The target is the flagellar secretion chaperone FliS from Cellvibrionaceae.

Target sequence: MSIAATQAAAHLQQQADSISPYEVIALLLDGALERLQQAKTSFCAGNLHEAQELVNRTIAIVNGLRASLDMEKGGEVAVNLNAVYEYVAARLQEDNVDDPMAVLDEASRLLAEVKQGWDGIADTGPVRAVG

Starting binder sequence: DDDDDDEDFDDELTAVVRRIKKKKGEDDDDIEELKEELKQKLREFETEWLQSMSPEEVEEFNDRLSKNLNQ

Predicted complex (target, then binder):
Amino acid sequence: MSIAATQAAAHLQQQADSISPYEVIALLLDGALERLQQAKTSFCAGNLHEAQELVNRTIAIVNGLRASLDMEKGGEVAVNLNAVYEYVAARLQEDNVDDPMAVLDEASRLLAEVKQGWDGIADTGPVRAVG
Amino acid sequence: DDDDDDEDFDDELTAVVRRIKKKKGEDDDDIEELKEELKQKLREFETEWLQSMSPEEVEEFNDRLSKNLNQ
Repeated sequence: MSIAATQAAAHLQQQADSISPYEVIALLLDGALERLQQAKTSFCAGNLHEAQELVNRTIAIVNGLRASLDMEKGGEVAVNLNAVYEYVAARLQEDNVDDPMAVLDEASRLLAEVKQGWDGIADTGPVRAVG
Repeated sequence: DDDDDDEDFDDELTAVVRRIKKKKGEDDDDIEELKEELKQKLREFETEWLQSMSPEEVEEFNDRLSKNLNQ
């Protein structure tokens, strides 16, 4: 067993432990919102293939966050989050919608509300400000 | 086929890790290994955070979510 391999494993564990759980989730949600905004812009510009790819990336983020929820331990909030994520993914995956921009706007509104909820927790969460 | 869904989330998580490492001024040498570690911890992260909420925070978050679904 090499000392270098052991030190690399310890270093990796230290880096993972230093990353705030909130930061990962917040950045994933920011990414989803960014992809949706870009999708709306691409759709308006007539770049339909690019818009669809951006929507697909949004769906992937939403489904990943949804799959990570523990509904038994997360309680009612986890159930409500799952319902929002499920609805957003389903709306974005619908074929032949009458108004694709309205779907993108609805998805953006719902994910922004989820993000605001997470941001509210971060303001009062476990981050300790030390003088 | 539809096998690409897992790759898309992995790519998005990799992008998040890269943003965090860039913010800290670190290199990308271990980005794939760190991404896999965080992916394994993601359920734990969400659970611990949700369980840390006060009853008041739970009520406010649920109200926000419910209002938006009932539109």

Every structure and every verdict on binding here comes from computation rather than measurement.

As a variant of the starting binder, the mutant with tryptophan in place of Glu12 is predicted to bind far more weakly. The glutamate forms salt bridges with target Arg35 and Arg57 and lies against Ile61, while the mutant cannot be placed reliably on the target. A bulky, neutral ring probably makes a poor partner for this positive patch.

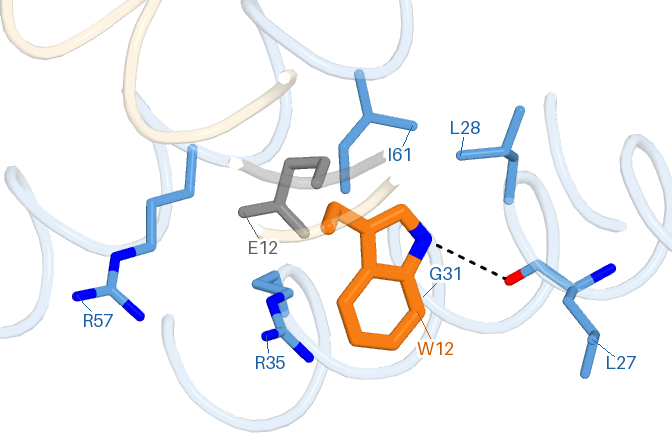
Tryptophan in place of Glu12 near target Arg35, Arg57 and Ile61, with the old side chain gray, the new one orange and target residues blue. Each close-up shows one of several predicted models, with close polar atoms joined by dashes; the discussion ignores those that don't recur across predictions.

Putting glutamate in place of Phe9, valine in place of Glu12, tyrosine in place of Leu13 and lysine in place of Leu38 is expected to weaken binding greatly. Again no dependable binding arrangement emerges. The salt-bridging Glu12 is gone, and charges replace both Phe9, which covers target Leu28, Ala60, Ile61 and Gly64, and Leu38, which meets target Ile19. Any of these could hurt.

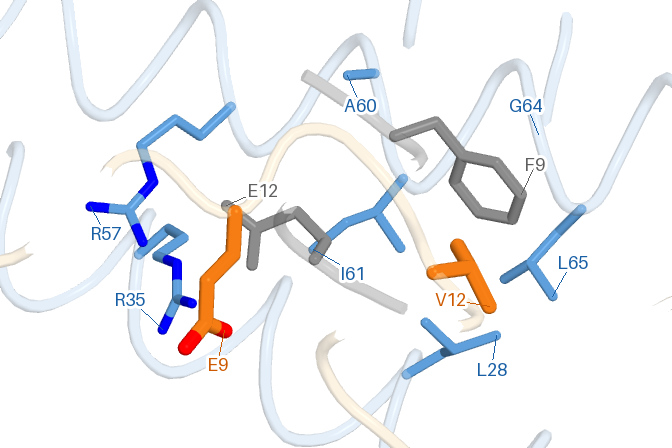
Valine in place of Glu12 and glutamate in place of Phe9, overlaid on the earlier design's pose, near target Leu28, Arg35, Arg57 and Ile61.

If we introduce leucine in place of Glu37, phenylalanine in place of Trp49, isoleucine in place of Leu50 and tyrosine in place of Arg64, predicted binding holds about steady. Phe49 loses target Tyr22, Ile50 loses target Leu81 and Trp118, and Leu37 only grazes target Ala16. Tyr64 gives up the salt bridge to target Glu113 but still touches it and hydrogen-bonds to Gln116. Gains and losses may cancel, and the starting design stays.

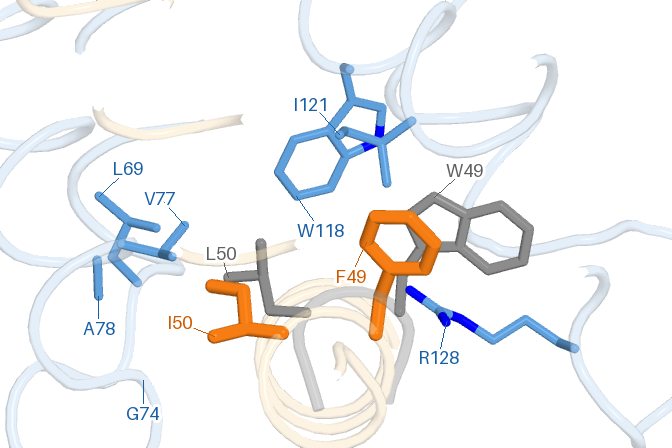
Isoleucine in place of Leu50 and phenylalanine in place of Trp49, near target Val77, Trp118 and Ile121.

The mutant with leucine in place of Trp49 and phenylalanine in place of Lys67 binds more tightly than the starting design in the model. Leu49 keeps target Tyr22 and Trp118 and trades Ile121 for Pro21, so a smaller nonpolar group may sit more comfortably here. Position 67 has no lasting target contact either way, though an indirect effect cannot be excluded. Both substitutions carry forward.

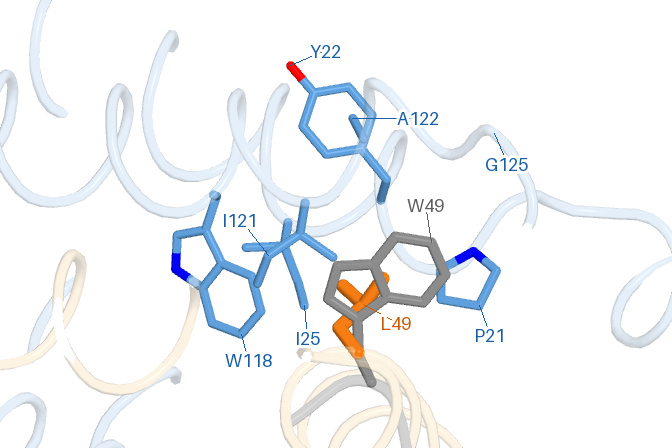
Leucine in place of Trp49, near target Pro21, Tyr22, Trp118 and Ile121.

Built from that design, the mutant with aspartate in place of Leu49 is the weaker predicted binder. Of target Pro21, Tyr22 and Trp118, only Tyr22 stays in contact, and binder Arg43 loses two hydrogen bonds to the target backbone. A short, charged side chain likely covers this nonpolar surface poorly and is costly to strip of water.

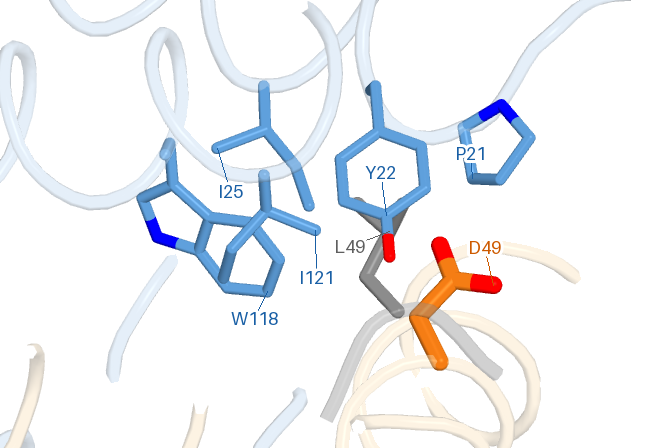
Aspartate in place of Leu49, near target Pro21, Tyr22 and Trp118.

Compared with the best design so far, the mutant with glutamine in place of Leu13 and leucine in place of Ile20 is a weaker binder in the model. Leu20 retains target Ile19, Glu23 and Leu27, but Gln13 hardly reaches target Leu28, and binder Phe9 loses that residue too. Thinner nonpolar cover on Leu28 is a plausible cause, though neither substitution is tested alone.

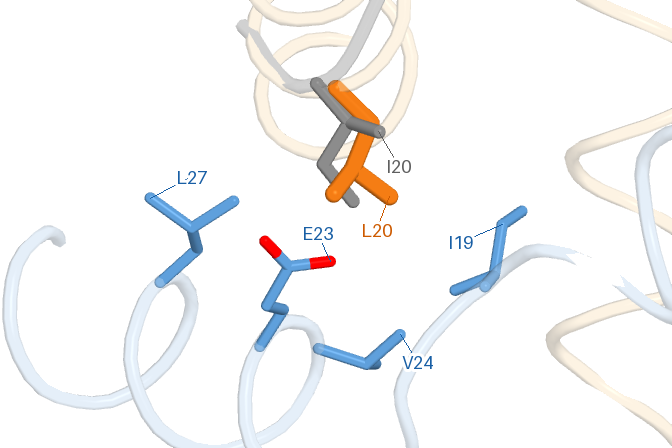
Leucine in place of Ile20, near target Ile19, Glu23 and Leu27.

Tyrosine in place of Phe9, valine in place of Ile20, lysine in place of Glu46 and glutamate in place of Asn62 are together expected to weaken binding sharply. Tyr9 keeps its neighbors, but the shorter Val20 loses target Glu23 and Leu27. Lys46 and binder Arg43 both lose hydrogen bonds to the backbone of target Leu69. Glu62 drops a hydrogen bond to target Asn80 and brings a negative charge close to Glu76, which probably adds repulsion.

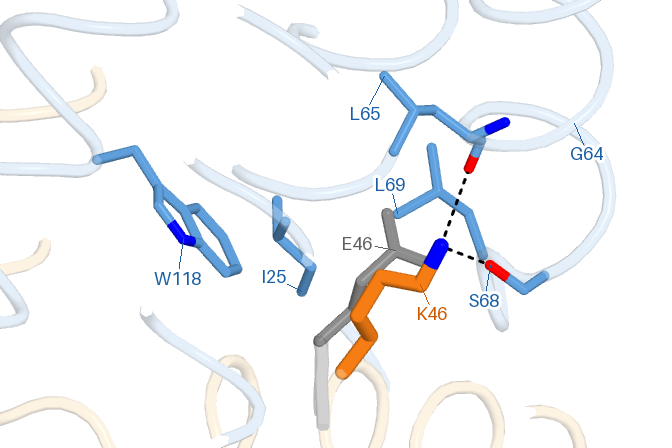
Lysine in place of Glu46, near target Ile25, Leu65, Ser68 and Leu69.

If we introduce histidine in place of both Arg19 and Lys23, glutamine in place of Asp30 and tyrosine in place of Leu65, the prediction is looser binding. The histidines, mostly neutral, give up salt bridges to target Glu34 and Glu23, and Gln30 loses target Leu12. Tyr65 leaves target Asn80 and Leu81 to hydrogen-bond with the backbone of Glu113 and Val114. Those new bonds apparently do not offset the combined losses.

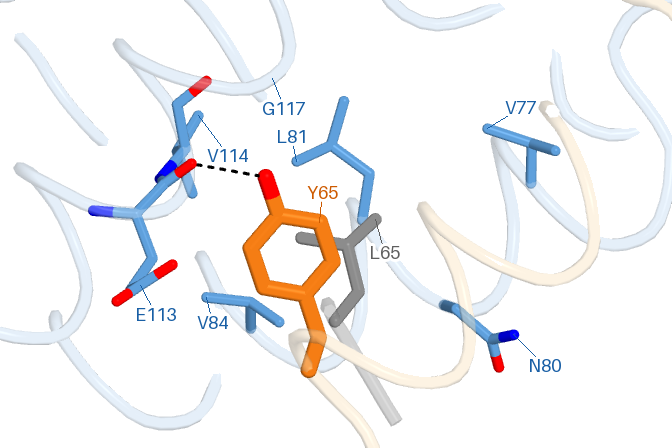
Tyrosine in place of Leu65, near target Leu81, Val84, Glu113 and Val114.

The mutant with isoleucine in place of Leu13, glutamate in place of Leu42, histidine in place of Glu48 and tyrosine in place of Glu56 is modelled to bind much less tightly. Ile13 still meets target Leu28, and neither His48 nor Tyr56 holds a target contact. Glu42 only brushes target Val24, Leu28 and Ser68, while binder Arg43 loses its hold on target Ala67, Ser68 and Leu69. A charge in this largely nonpolar spot is one suspect among four.

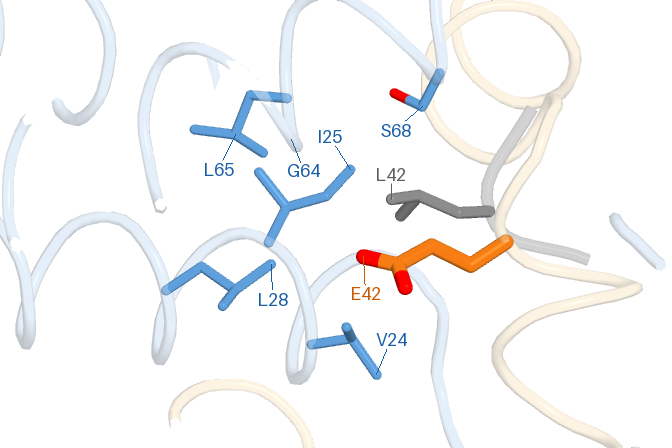
Glutamate in place of Leu42, near target Val24, Leu28 and Ser68.

Built from the best design so far, the mutant with glutamate in place of Asp5, leucine in place of Asp8, phenylalanine in place of Glu37 and methionine in place of Phe61 is the stronger predicted binder. The longer Glu5 reaches target Ala60 and hydrogen-bonds to Asn63. Leu8 settles against target Asn56 and Arg57, and binder Asp11 gains a salt bridge to that arginine. Phe37 adds target Gln13 to Ala16, whereas Met61 keeps only target Gly117 and Trp118. Broader coverage by the first two helices may explain the gain, and all four carry forward as a group.

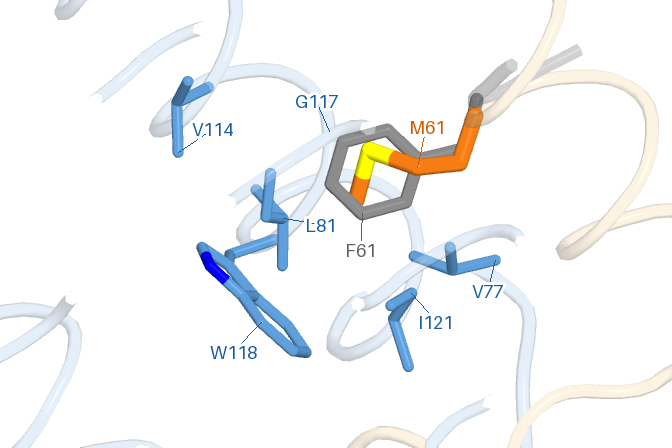
Methionine in place of Phe61, near target Val77, Gly117, Trp118 and Ile121.

As a variant of this new design, the mutant with isoleucine in place of Leu50 is predicted to be a stronger binder. Both side chains touch target Gly74, Val77, Ala78 and Trp118, so their contacts alone do not explain it. Branching nearer the backbone may subtly adjust the fit, as binder Gln51 gains a hydrogen bond to the backbone of target Lys73. Earlier this substitution was part of a neutral combination; here it stands alone and is kept.

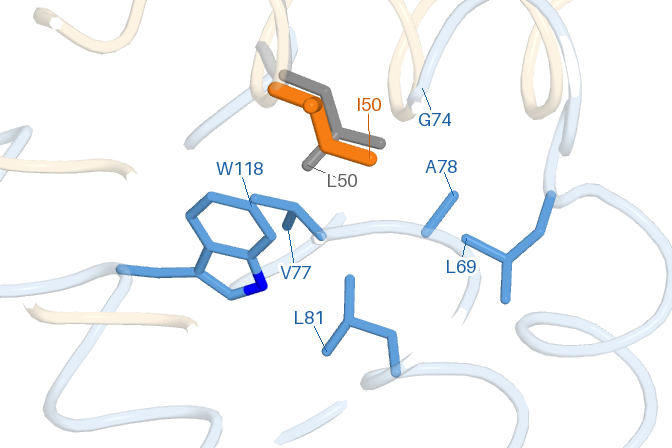
Isoleucine in place of Leu50, near target Gly74, Val77, Ala78 and Trp118.

Leucine in place of Arg64 is expected to weaken binding. Arginine lies along target Glu113, Gln116 and Gly117, with a salt bridge to the first and a hydrogen bond to the second. Leucine merely touches Glu113. Since tyrosine was tolerated in an earlier combination, reach and hydrogen bonding may matter as much as charge.

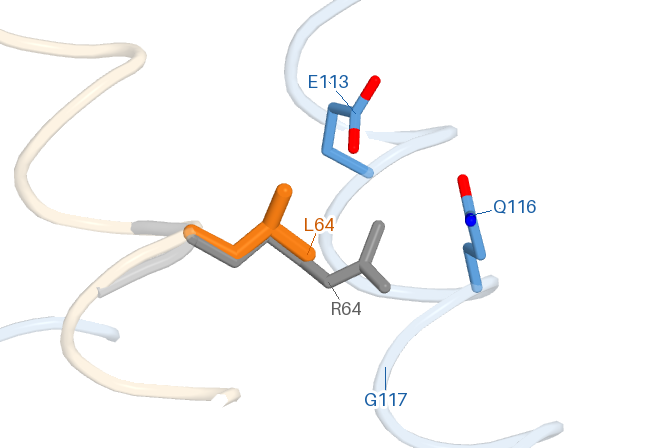
Leucine in place of Arg64, near target Glu113, Gln116 and Gly117.

If we introduce tryptophan in place of Val58, the model gives looser binding. The ring keeps target Val77 and adds Gly75, but binder Leu65 and Leu69 lose target Val114 and Tyr87, respectively. The extra bulk may nudge the binder's third helix out of position.

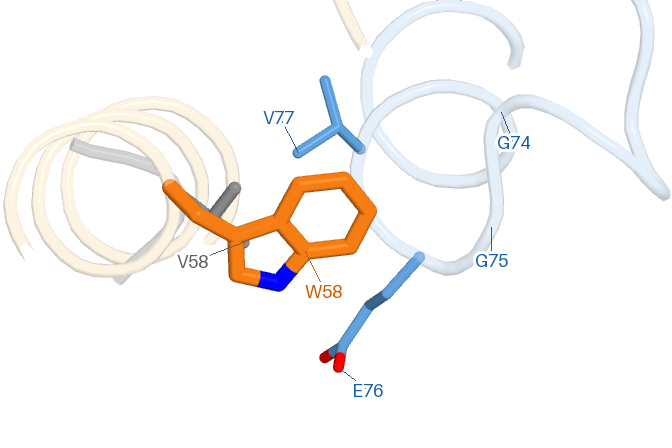
Tryptophan in place of Val58, near target Gly75 and Val77.

The mutant with lysine in place of Val58 and alanine in place of Arg64 is predicted to bind far less tightly than the best design so far. Lys58 still touches target Val77, but Ala64 loses all of arginine's contacts, and binder Arg43 and Glu46 loosen around target Ala67 and Ser68. Losing the arginine likely contributes, though lysine's share is unknown.

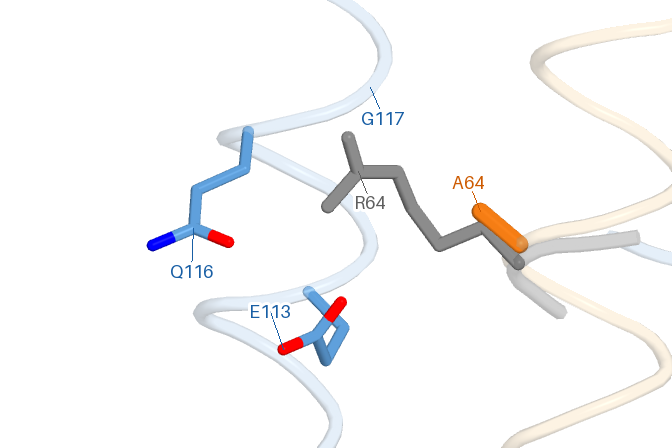
Alanine in place of Arg64, near target Glu113, Gln116 and Gly117.

Also built from the best design so far, the mutant with tyrosine in place of Lys24 and alanine in place of Arg64 is the weaker predicted binder. Lysine's hydrogen bonds to target Ser18 disappear, Tyr24 only skims target Glu23, and Ala64 again holds no target contact. The drop is smaller than in the previous mutant, suggesting that the accompanying substitution matters too.

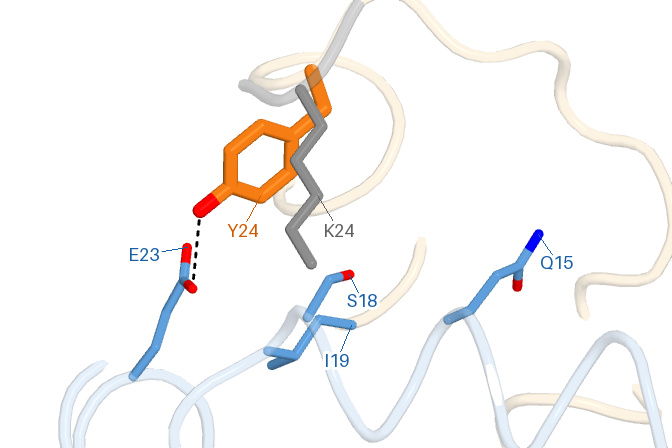
Tyrosine in place of Lys24, near target Ser18 and Glu23.

Relative to the best design so far, the mutant with glutamate in place of Ile20, methionine in place of Leu38, tyrosine in place of Glu46 and threonine in place of Val58 is a much weaker binder in the model. Met38 adds target Ala16. Tyr46 adds target Leu81, Tyr85 and Trp118, hydrogen-bonding to Tyr85 instead of the Leu69 backbone. However, Glu20 sits near the like-charged target Glu23, and Thr58 nearly loses target Val77. Repulsion or crowding may outweigh the added contact.

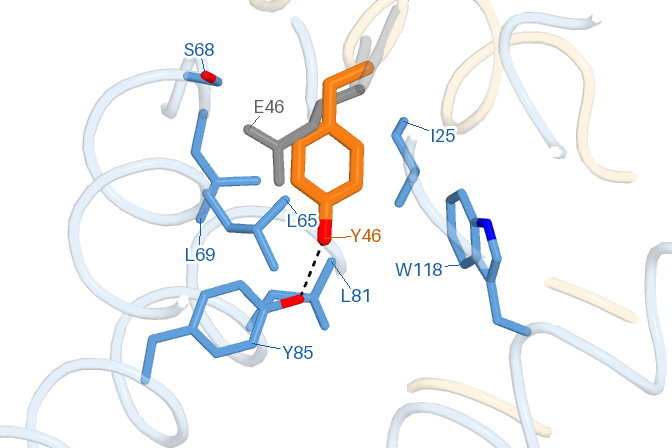
Tyrosine in place of Glu46, near target Leu69, Leu81, Tyr85 and Trp118.

Lysine in place of Glu33 is expected to leave binding about as it is. Either side chain rests against target Leu12, probably through its carbon stem, which would make the charge at the tip unimportant. Glu33 stays.

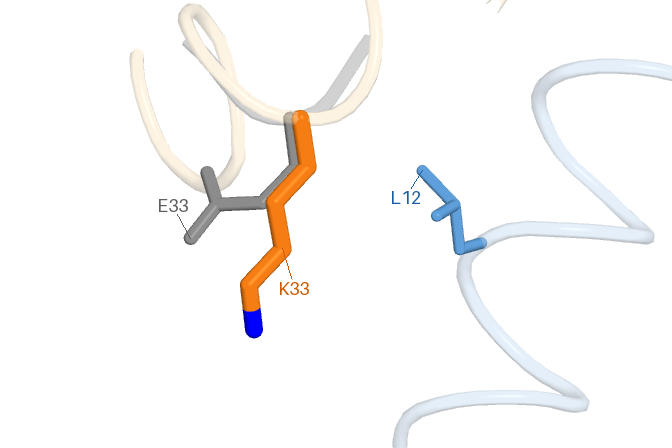
Lysine in place of Glu33, beside target Leu12.

The overall best design carries Glu5, Leu8, Phe37, Leu49, Ile50, Met61 and Phe67, and is predicted to bind far better than the start, with a confidently modelled interface.

Final binder sequence: DDDDEDELFDDELTAVVRRIKKKKGEDDDDIEELKEFLKQKLREFETELIQSMSPEEVEEMNDRLSFNLNQ

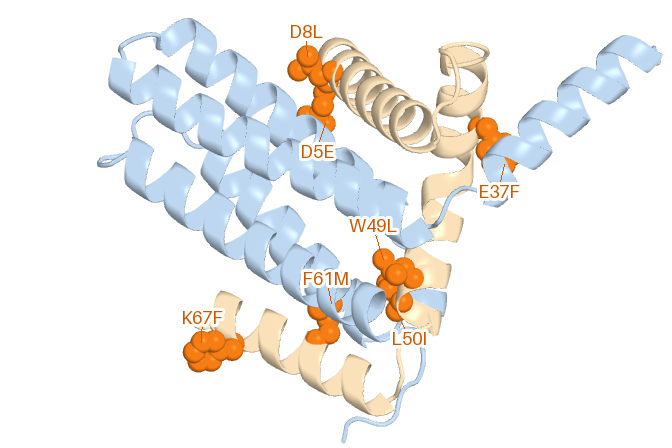
The whole final complex, with the target pale blue, the binder pale orange and side chains that differ from the start as orange spheres.

For this target, the predictions favor moderately sized nonpolar side chains supported by well-placed polar ones. Single substitutions give the clearest guidance: glutamate at binder position 12 for target Arg35 and Arg57, leucine at 49 and isoleucine at 50 around target Trp118, compact valine at 58 against target Val77, and arginine at 64 for target Glu113 and Gln116. Position 33 accepts either charge.

Combined substitutions suggest, less firmly, keeping the binder nonpolar at 9, 13, 20, 38, 42 and 65, and preserving the polar links of Arg19, Lys23, Lys24, Arg43, Glu46 and Asn62. Binder Glu5, Leu8, Phe37 and Met61 are favored as a set. The predictions argue against tryptophan at 12 or 58, aspartate at 49, shortening Arg64 to leucine or alanine, and probably placing acids beside target Glu23 or Glu76.